Scientist: The target is the bacterial nucleoid-associated protein CMO66_06940: MASLNKLMKQAMRAQQQAEEVQAQLSERTVESTSGGGAVKVVAKCDGAIQSIKIDPEALNPDDAEMLEDMLLTAVNTAISQGQSIQREEMGKITSGLGLPGMGM

The starting nanobody, numbered sequentially along its chain, is: EVQLVESGGGLVQPGGSLTLSCAASGFTVSGKTMAWYRQAPGKKRELVAGITSSGGPYYMDSVKGRFTISRDNAKNSVYLQMNSLRAEDTAVYYCARLGRRDSSGRPRTHWGQGTLVTVSS

The predicted pose of the binder on its target:
Amino acid sequence: MASLNKLMKQAMRAQQQAEEVQAQLSERTVESTSGGGAVKVVAKCDGAIQSIKIDPEALNPDDAEMLEDMLLTAVNTAISQGQSIQREEMGKITSGLGLPGMGM
Amino acid sequence: EVQLVESGGGLVQPGGSLTLSCAASGFTVSGKTMAWYRQAPGKKRELVAGITSSGGPYYMDSVKGRFTISRDNAKNSVYLQMNSLRAEDTAVYYCARLGRRDSSGRPRTHWGQGTLVTVSS
């Protein structure tokens, strides 16, 4: 009975820690640029895009294809960087509890 | 007829330099969106650098600080100066005139035939 209660308490702490880290990840951001700053994308580490800024000189309709390529690069990079931070931070929780990969 | 002819590719050692040239005919490069793309074997064609219709240069982050795009209106040509070359810069380099898509979404891009750049020890 006492060892089962210990395991349940450890699992609840891990769940609370994971929820707190996930909440902090929604407040943490990464920035990616493309075209040497022509496009700047800020992503939250929970996967949401917070902002996109575009150099006004890149907004000419004649430059649309180039701008699309720059945007695609910046968005994908920002998402990838946020995902790496998320995995790193969640890995600290599972590593600290001796539950790597949460038994996956 | 619109034509773009690239030249200046070749074999170079890492850390070396090359200048690519793109001679345009059938239109004037002034006021046009001109760009360099590259395609490595087994990879998709990717933007490297461009000059907007208003003349502002843009560089993808993988080449910024190493490559310089320029336009010479008198020679109706676009150049890509490539410095500090690395093995990952190995690709066929294409000059392109970009534009907006038409009402059907079809791109109005004109491509050159490409020039091969190989960076190898």
């Amino acid at each position: 009975m006492a060892s089962l209660n210990k395991l349940m308490k450890q699992a609840m702490r891990a769940q609370q820690q994971a929820e707190e880290v996930q909440a902090q990840l929604s407040e943490r951001t990464v920035e990616s640029t493309s075209g040497g700053g022509a496009v700047k994308v800020v992503a939250k580490c929970d996967g949401a895009i917070q902002s996109i800024k575009i150099d006004p000189e890149a907004l000419n309709p004649d430059d649309a294809e180039m701008l699309e390529d720059m945007l695609l690069t910046a968005v994908n990079t920002a998402i990838s960087q946020g995902q790496s931070i998320q995995r790193e931070e969640m890995g600290k929780i599972t590593s600290g509890l001796g539950l790597p990969g949460m038994g996956m | 007829e619109v034509q773009l002819v690239e030249s200046g590719g070749g074999l170079v050692q890492p850390g070396g330099s090359l200048t690519l040239s793109c001679a345009a005919s059938g239109f004037t490069v002034s006021g046009k969106t001109m760009a360099w793309y590259r395609q490595a074997p087994g990879k998709k064609r990717e933007l490297v650098a461009g000059i907007t219709s208003s003349g502002g240069p843009y560089y993808m982050d993988s080449v910024k600080g190493r490559f310089t795009i320029s336009r010479d209106n008198a020679k109706n040509s676009v150049y890509l100066q490539m410095n500090s070359l690395r093995a990952e810069d190995t690709a066929v380099y294409y000059c392109a005139r970009l534009g907006r898509r038409d009402s059907s979404g079809r791109p109005r891009t004109h491509w050159g035939q490409g020039t091969l750049v190989t960076v190898s020890s």

Colleague: Every structure and binding outcome here comes from a prediction model, not from measurement.

Scientist: The first mutant changes the binder's Gly99 to Ser, in CDR3, where glycine grazes target Asp62 and Glu65. What happens?

Colleague: The calculation has no preference, so Gly99 stays. Serine only brushes target Asp62 and seems to add nothing useful.

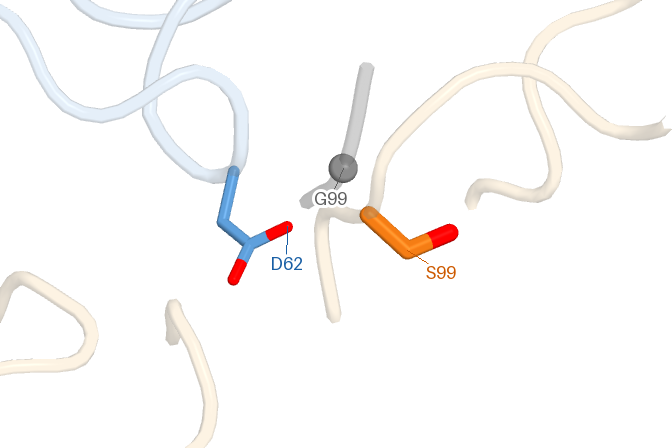
Gly99 to Ser beside target Asp62, with the old side chain gray, the new one orange and target residues blue. The close-ups each come from a single predicted structure, whose polar contacts are dashed; the discussion ignores those that don't recur across predictions.

Scientist: What about Gly56 to Thr in CDR2? That glycine has no lasting contact with the target.

Colleague: The calculation favors it, and it becomes the running best. Threonine only grazes target Glu57, which explains little, though it may also steady the loop.

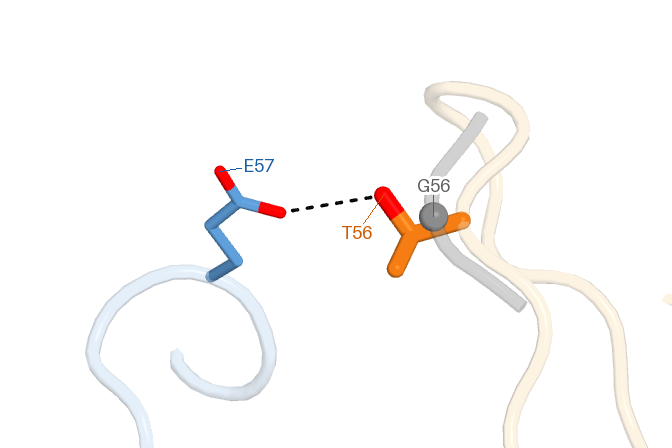
Gly56 to Thr, with target Glu57.

Scientist: Next come Ser53 to Thr and Thr56 to Ile together, in CDR2. Ser53's backbone hydrogen-bonds to target Asp63, and Thr56 brushes target Glu57.

Colleague: The pair comes out about level and is not kept. Thr53 retains the backbone bond and rests against target Asp62, while Ile56 leans on target Glu57, without evident net benefit.

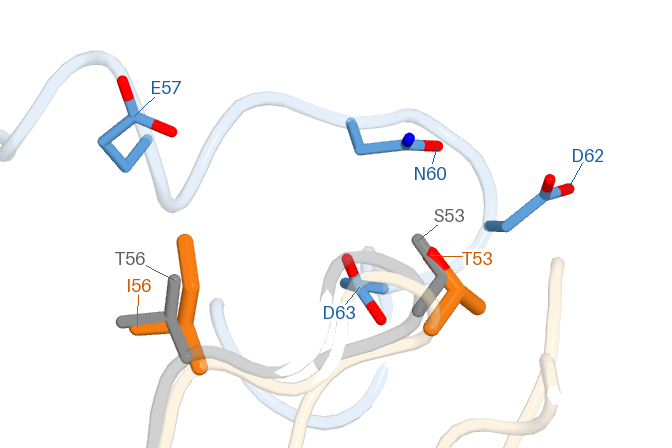
Ser53 to Thr and Thr56 to Ile, with target Glu57, Asn60, Asp62 and Asp63.

Scientist: And Arg101 to Leu? This CDR3 arginine forms a salt bridge with target Glu68.

Colleague: It is neither favored nor disfavored, and Arg101 stays. Leucine hardly reaches Glu68, so the bridge appears dispensable here.

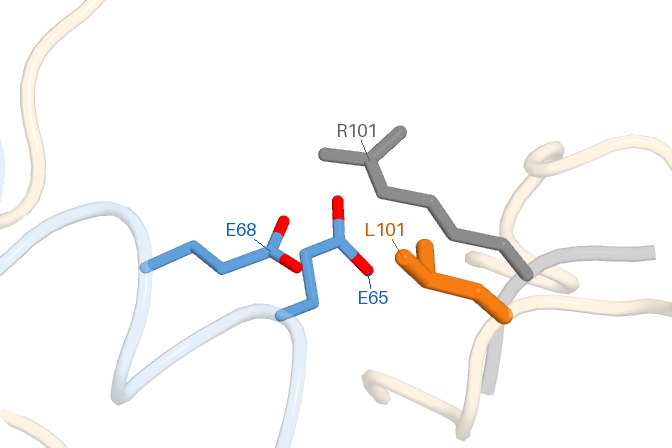
Arg101 to Leu, with target Glu65 and Glu68.

Scientist: Further along CDR3, Pro107 lies against target Glu65. How does Pro107 to Tyr fare?

Colleague: Favored by the calculation, it joins Thr56 in the running best. Tyrosine covers Ala64, Glu65 and Glu68 on the target helix, hydrogen-bonding to Glu68 and the backbone of Glu65. The binder's Gly99 gains a backbone-to-backbone bond with Glu65, and its Thr109 settles against that residue. A long side chain with a polar tip probably anchors the loop to this acidic helix.

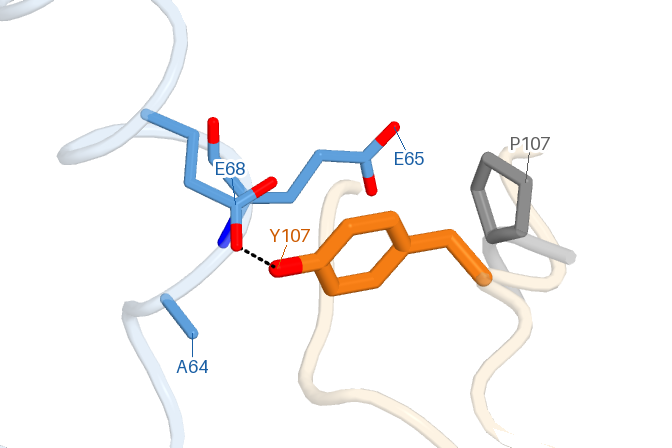
Pro107 to Tyr, with target Ala64, Glu65 and Glu68.

Scientist: What of Gly50 to Ile in CDR2, where glycine just reaches target Met66?

Colleague: The calculation strongly disfavors it, so Gly50 stays. No reliable binding arrangement emerges, perhaps because there is no room for a side chain beside Met66.

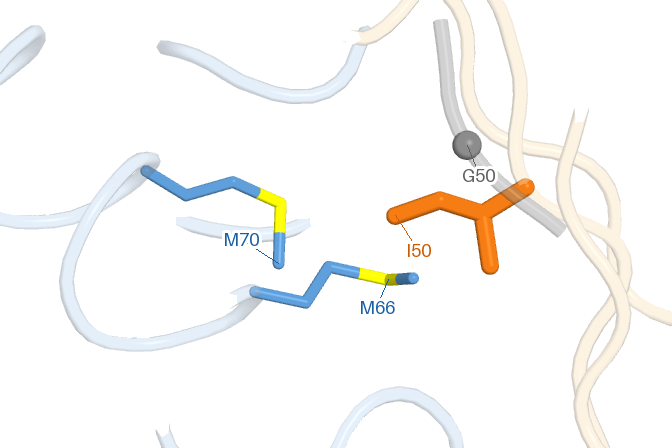
Gly50 to Ile, with target Met66 and Met70.

Scientist: Then Thr109 to Tyr, in CDR3. The threonine rests on target Glu65 and hydrogen-bonds to it.

Colleague: That replacement is disfavored and dropped. Tyrosine still touches Glu65 but without the hydrogen bond, and binder Tyr107 loses its bond to that residue's backbone. The shorter threonine likely places its hydroxyl better.

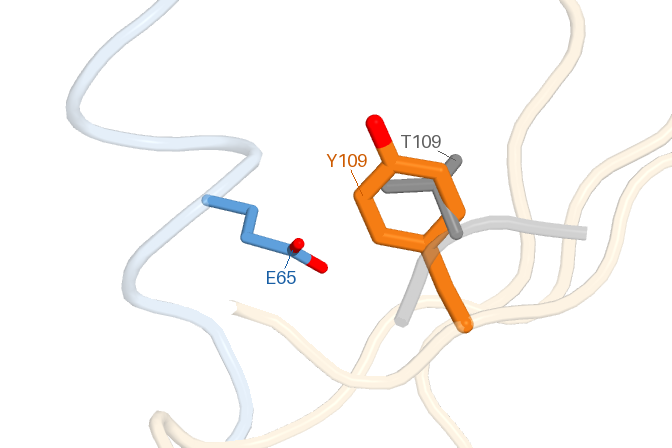
Thr109 to Tyr, with target Glu65.

Scientist: In CDR1, the binder's Thr33 touches target Met66 and hydrogen-bonds to target Asp63 and the Asp62 backbone. What does Thr33 to Tyr do?

Colleague: It is heavily disfavored by the calculation and set aside. The nanobody can no longer be placed with confidence, which suggests the ring is too large for this polar niche.

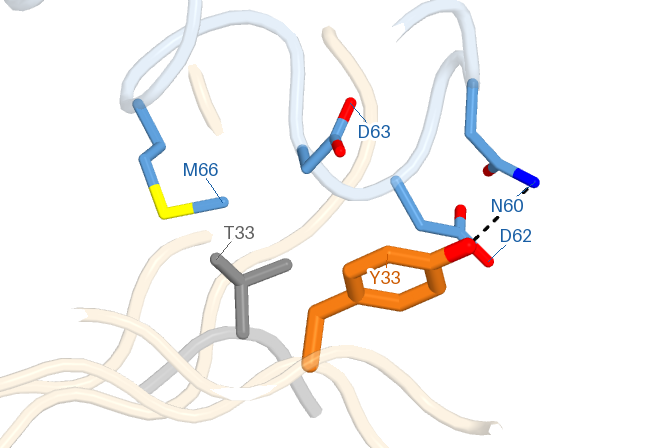
Binder Thr33 to Tyr, with target Asn60, Asp62, Asp63 and Met66.

Scientist: The next mutant combines Ser53 to Asn with Leu98 to Lys. Ser53 hydrogen-bonds to target Asp63, and Leu98, in CDR3, lies against target Glu65 and Met66.

Colleague: The calculation disfavors it by a wide margin, and neither replacement is kept. Asn53 bonds to target Asn60 and Asp62, and Lys98 forms salt bridges with target Glu65 and Asp69. However, binder positions 98 and 52 lose contact with target Met66, and binder Gly99 loses its bonds to Glu65. The new polar contacts may not repay those losses, but neither replacement can be blamed alone.

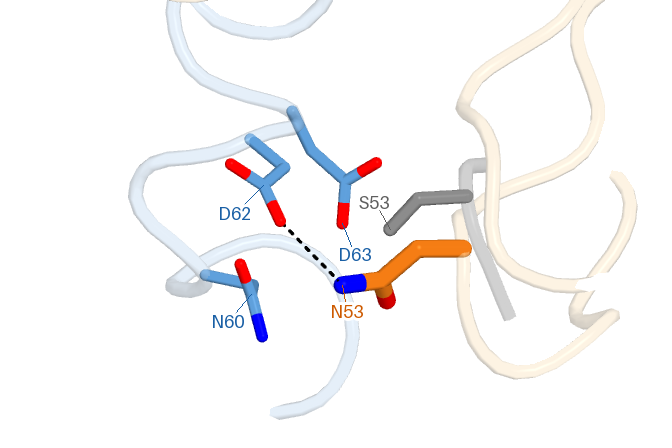
Ser53 to Asn, with target Asn60, Asp62 and Asp63.

Scientist: And Leu98 to Tyr alone, starting from those same contacts with target Glu65 and Met66?

Colleague: It is strongly disfavored, so leucine remains. Tyrosine keeps both contacts and hydrogen-bonds to target Asp69, but binder Gly99 loses its bonds to Glu65, and binder Ser53 loses one to target Asp63. The extra bulk probably displaces neighboring parts of the interface.

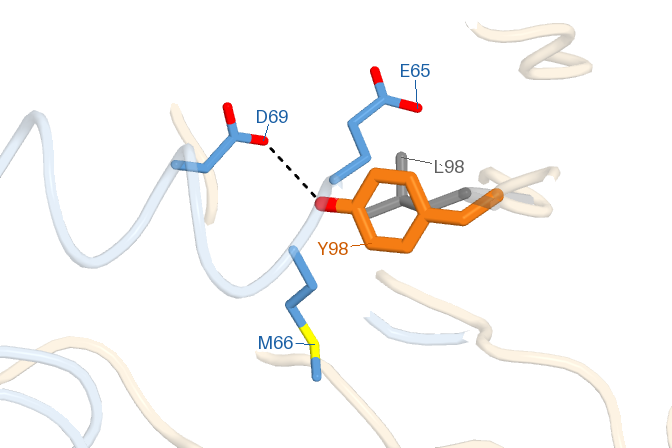
Leu98 to Tyr, with target Glu65, Met66 and Asp69.

Scientist: How about Arg100 to Trp? This CDR3 arginine lies along target Pro61 and Asp62, forming a salt bridge with the latter.

Colleague: The calculation disfavors it, and Arg100 stays. Tryptophan finds no stable contact. Binder Gly99 also loses a backbone bond, Arg101 its salt bridge, and Tyr107 its contact with target Ala64, so the arginine may help position the whole loop.

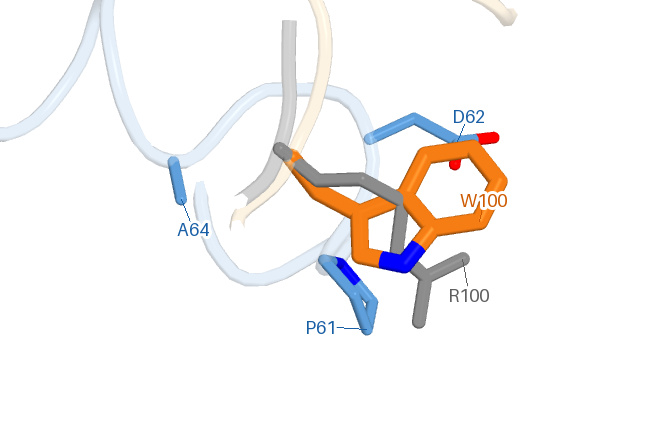
Arg100 to Trp, with target Pro61, Asp62 and Ala64.

Scientist: Next is Tyr107 to Asn, where the ring spans target Ala64, Glu65 and Glu68.

Colleague: This mutant is disfavored and left behind. Asparagine has no steady hold on the target, and binder Tyr58, Gly99 and Thr109 each lose a contact. It is presumably too short to reach the helix.

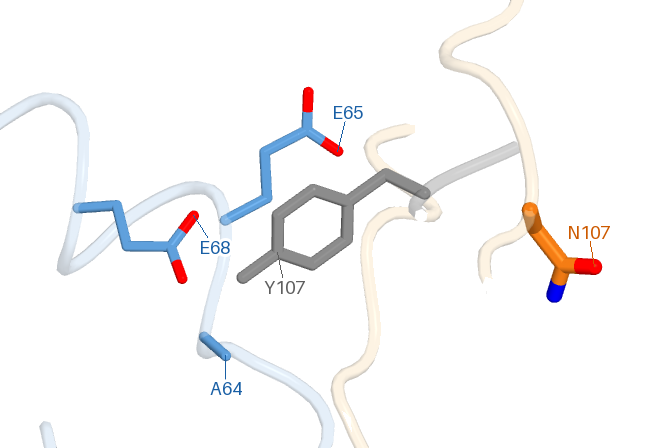
Tyr107 to Asn, with target Ala64, Glu65 and Glu68.

Scientist: And Tyr107 to Arg, replacing that same ring on the helix?

Colleague: The calculation rates them about equally, so tyrosine stays. Arginine lies against target Glu65 and forms a salt bridge with target Asp69. The backbone of binder Arg108 gains a bond to Glu65, while binder Thr109 loses its packing there. Reach and a polar end seem to matter more than an aromatic ring.

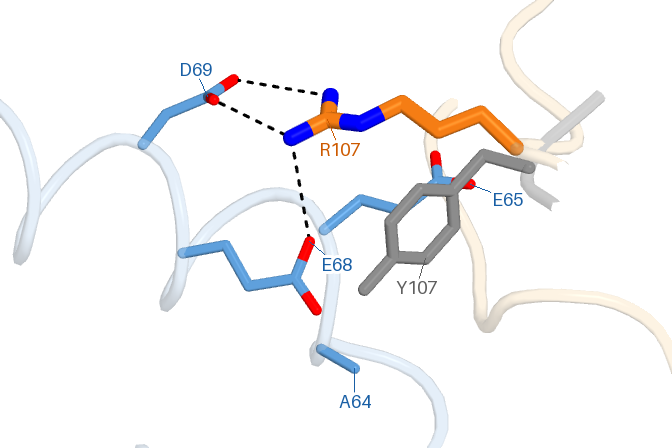
Tyr107 to Arg, with target Ala64, Glu65, Glu68 and Asp69.

Scientist: What about Thr52 to Gly with Leu98 to Tyr? Thr52, in CDR2, touches target Asp63 and Met66, and Leu98 touches target Glu65 and Met66.

Colleague: The pair is sharply disfavored and discarded, with no dependable placement on the target. Tyr98 was already very costly alone, so the effect of Gly52 is unclear, except that it brings no rescue.

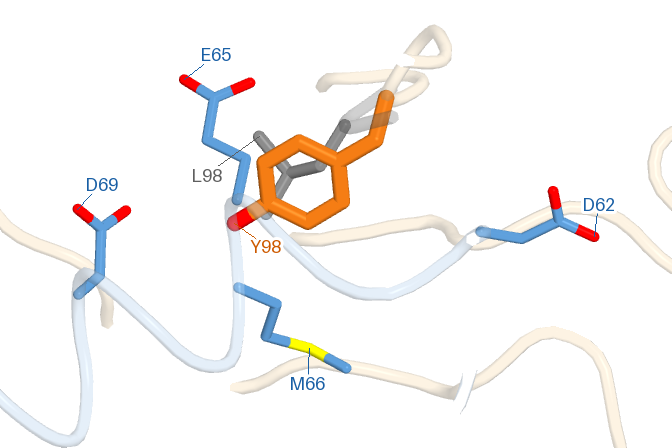
Leu98 to Tyr, with target Asp62, Glu65, Met66 and Asp69.

Scientist: Then Gly50 to Ser, at the binder glycine that skims target Met66?

Colleague: The calculation strongly disfavors it, and glycine is retained. Again no trustworthy complex forms. With both serine and isoleucine faring so poorly, this position probably needs glycine's tiny size or its backbone freedom.

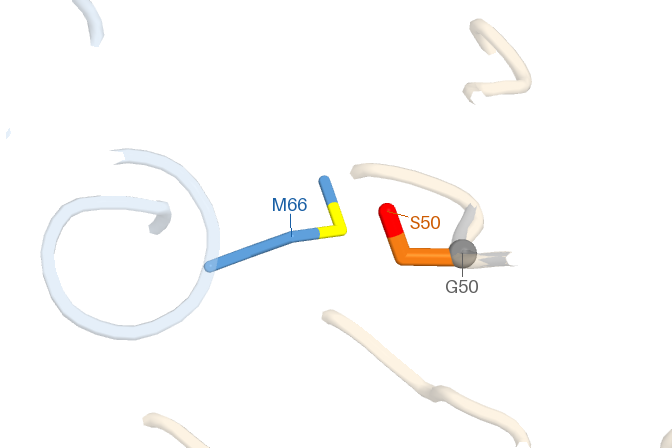
Gly50 to Ser laid onto the earlier design's pose, with target Met66.

Scientist: In CDR2, Tyr58 sits against target Gly35, Ala38, Ala58 and Met70 and hydrogen-bonds to target Asp55. How does Tyr58 to Pro do?

Colleague: It is greatly disfavored, so Tyr58 stays. Proline touches target Gly35, Met66 and Met70 but lacks the Asp55 bond. Binder Ser53 and Gly99 each lose a hydrogen bond, and binder Met60 leaves target Thr73. Proline likely cannot fill the tyrosine's space and may distort the backbone.

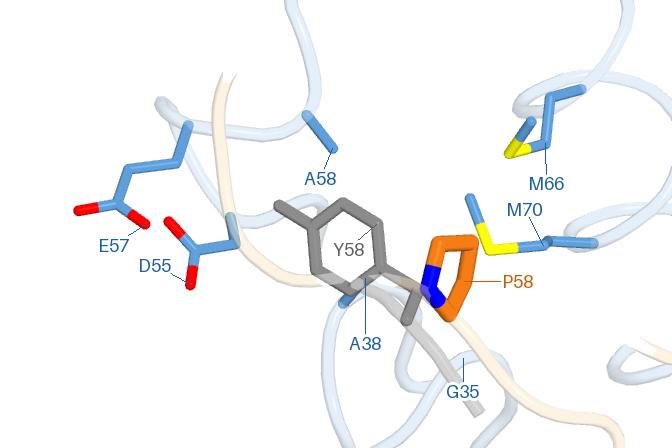
Tyr58 to Pro, with target residues including Gly35, Ala38, Asp55, Met66 and Met70.

Scientist: Now the binder's Thr33 to Ser, together with Ser53 to Thr. Both old residues hydrogen-bond to target Asp63, and Thr33 also contacts target Met66 and the Asp62 backbone.

Colleague: The calculation favors the pair, and both enter the running best. Ser33 and Thr53 each press against Asp63 and hydrogen-bond to it, and Thr53 also touches Asp62. Position 33 gives up its Asp62 bond and, like binder Thr52, its Met66 contact. A closer fit around Asp63 may explain the gain, but neither replacement appears alone, so the credit belongs to the pair.

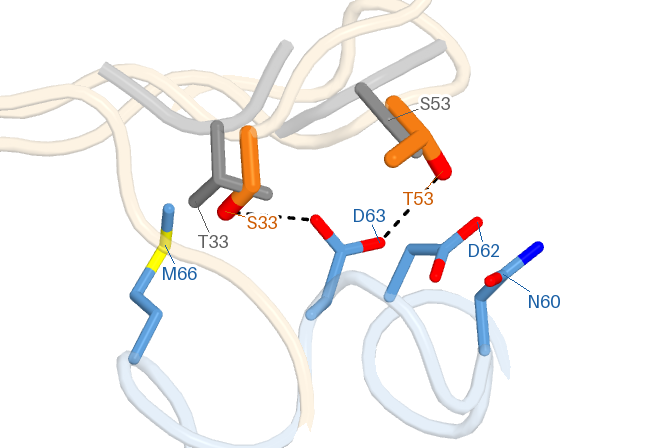
Binder Thr33 to Ser and Ser53 to Thr, with target Asn60, Asp62, Asp63 and Met66.

Scientist: And Tyr59 to Pro in CDR2? Tyr59 makes a backbone-to-backbone hydrogen bond with target Gly36.

Colleague: This one is favored by the calculation and carried forward. Proline preserves that bond. Binder Ser54 gains a hydrogen bond to target Glu57 and binder Met60 reaches target Ser34, though binder Lys64 loses its bond to Gly36. Since this position works through its backbone, proline may help by fixing a suitable shape.

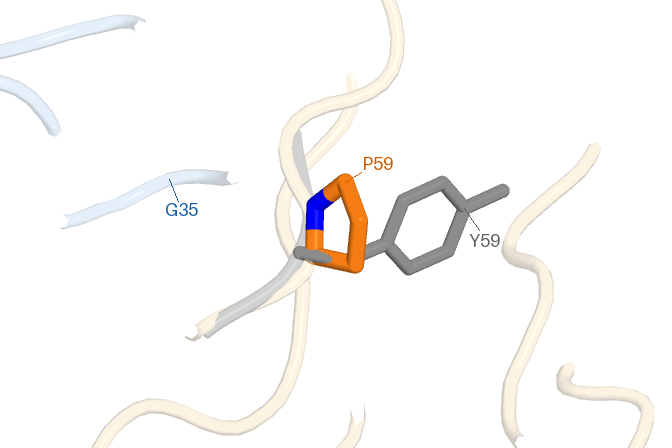
Tyr59 to Pro, with target Gly35.

Scientist: Which design is best overall?

Colleague: That last mutant, carrying Ser33, Thr53, Thr56, Pro59 and Tyr107. It is strongly favored over the start, and its interface is predicted with confidence. Its sequence is: EVQLVESGGGLVQPGGSLTLSCAASGFTVSGKSMAWYRQAPGKKRELVAGITTSGTPYPMDSVKGRFTISRDNAKNSVYLQMNSLRAEDTAVYYCARLGRRDSSGRYRTHWGQGTLVTVSS

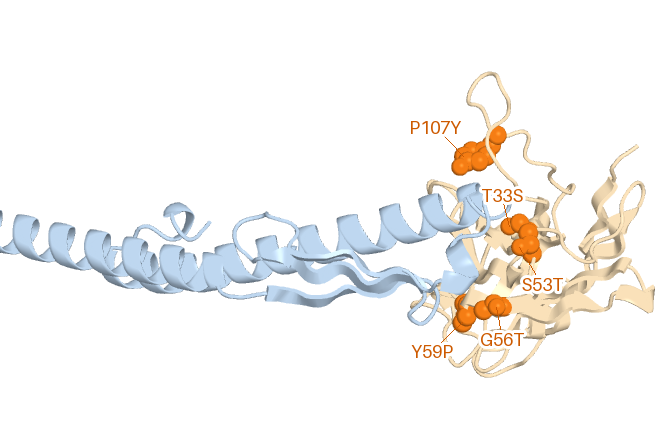
The final complex, with the target pale blue, the binder pale orange and side chains that differ from the start as orange spheres.

Scientist: So what does this target want from a binder?

Colleague: The predictions favor well-fitted polar groups along the target's acidic stretch from Asp62 to Asp69, with nonpolar packing at its Met66 and Met70. Small hydroxyl side chains at binder positions 33 and 53 surround target Asp63, and Arg100 pairs with target Asp62. The target helix around Glu65 is held by the binder's Gly99 backbone, Thr109 and a long, polar-tipped residue at 107, either tyrosine or arginine. Binder Leu98 covers Met66, while Tyr58 and the framework's Met60 cover Met70. Threonine at 56 and proline at 59 are preferred in CDR2, possibly for stiffness.

On the binder, the predictions argue against adding a side chain at 50, putting large rings at 33, 98, 100 or 109, shortening 107, or placing proline at 58. They also suggest that an extra hydrogen bond or salt bridge is a poor trade when it disturbs the contacts around it.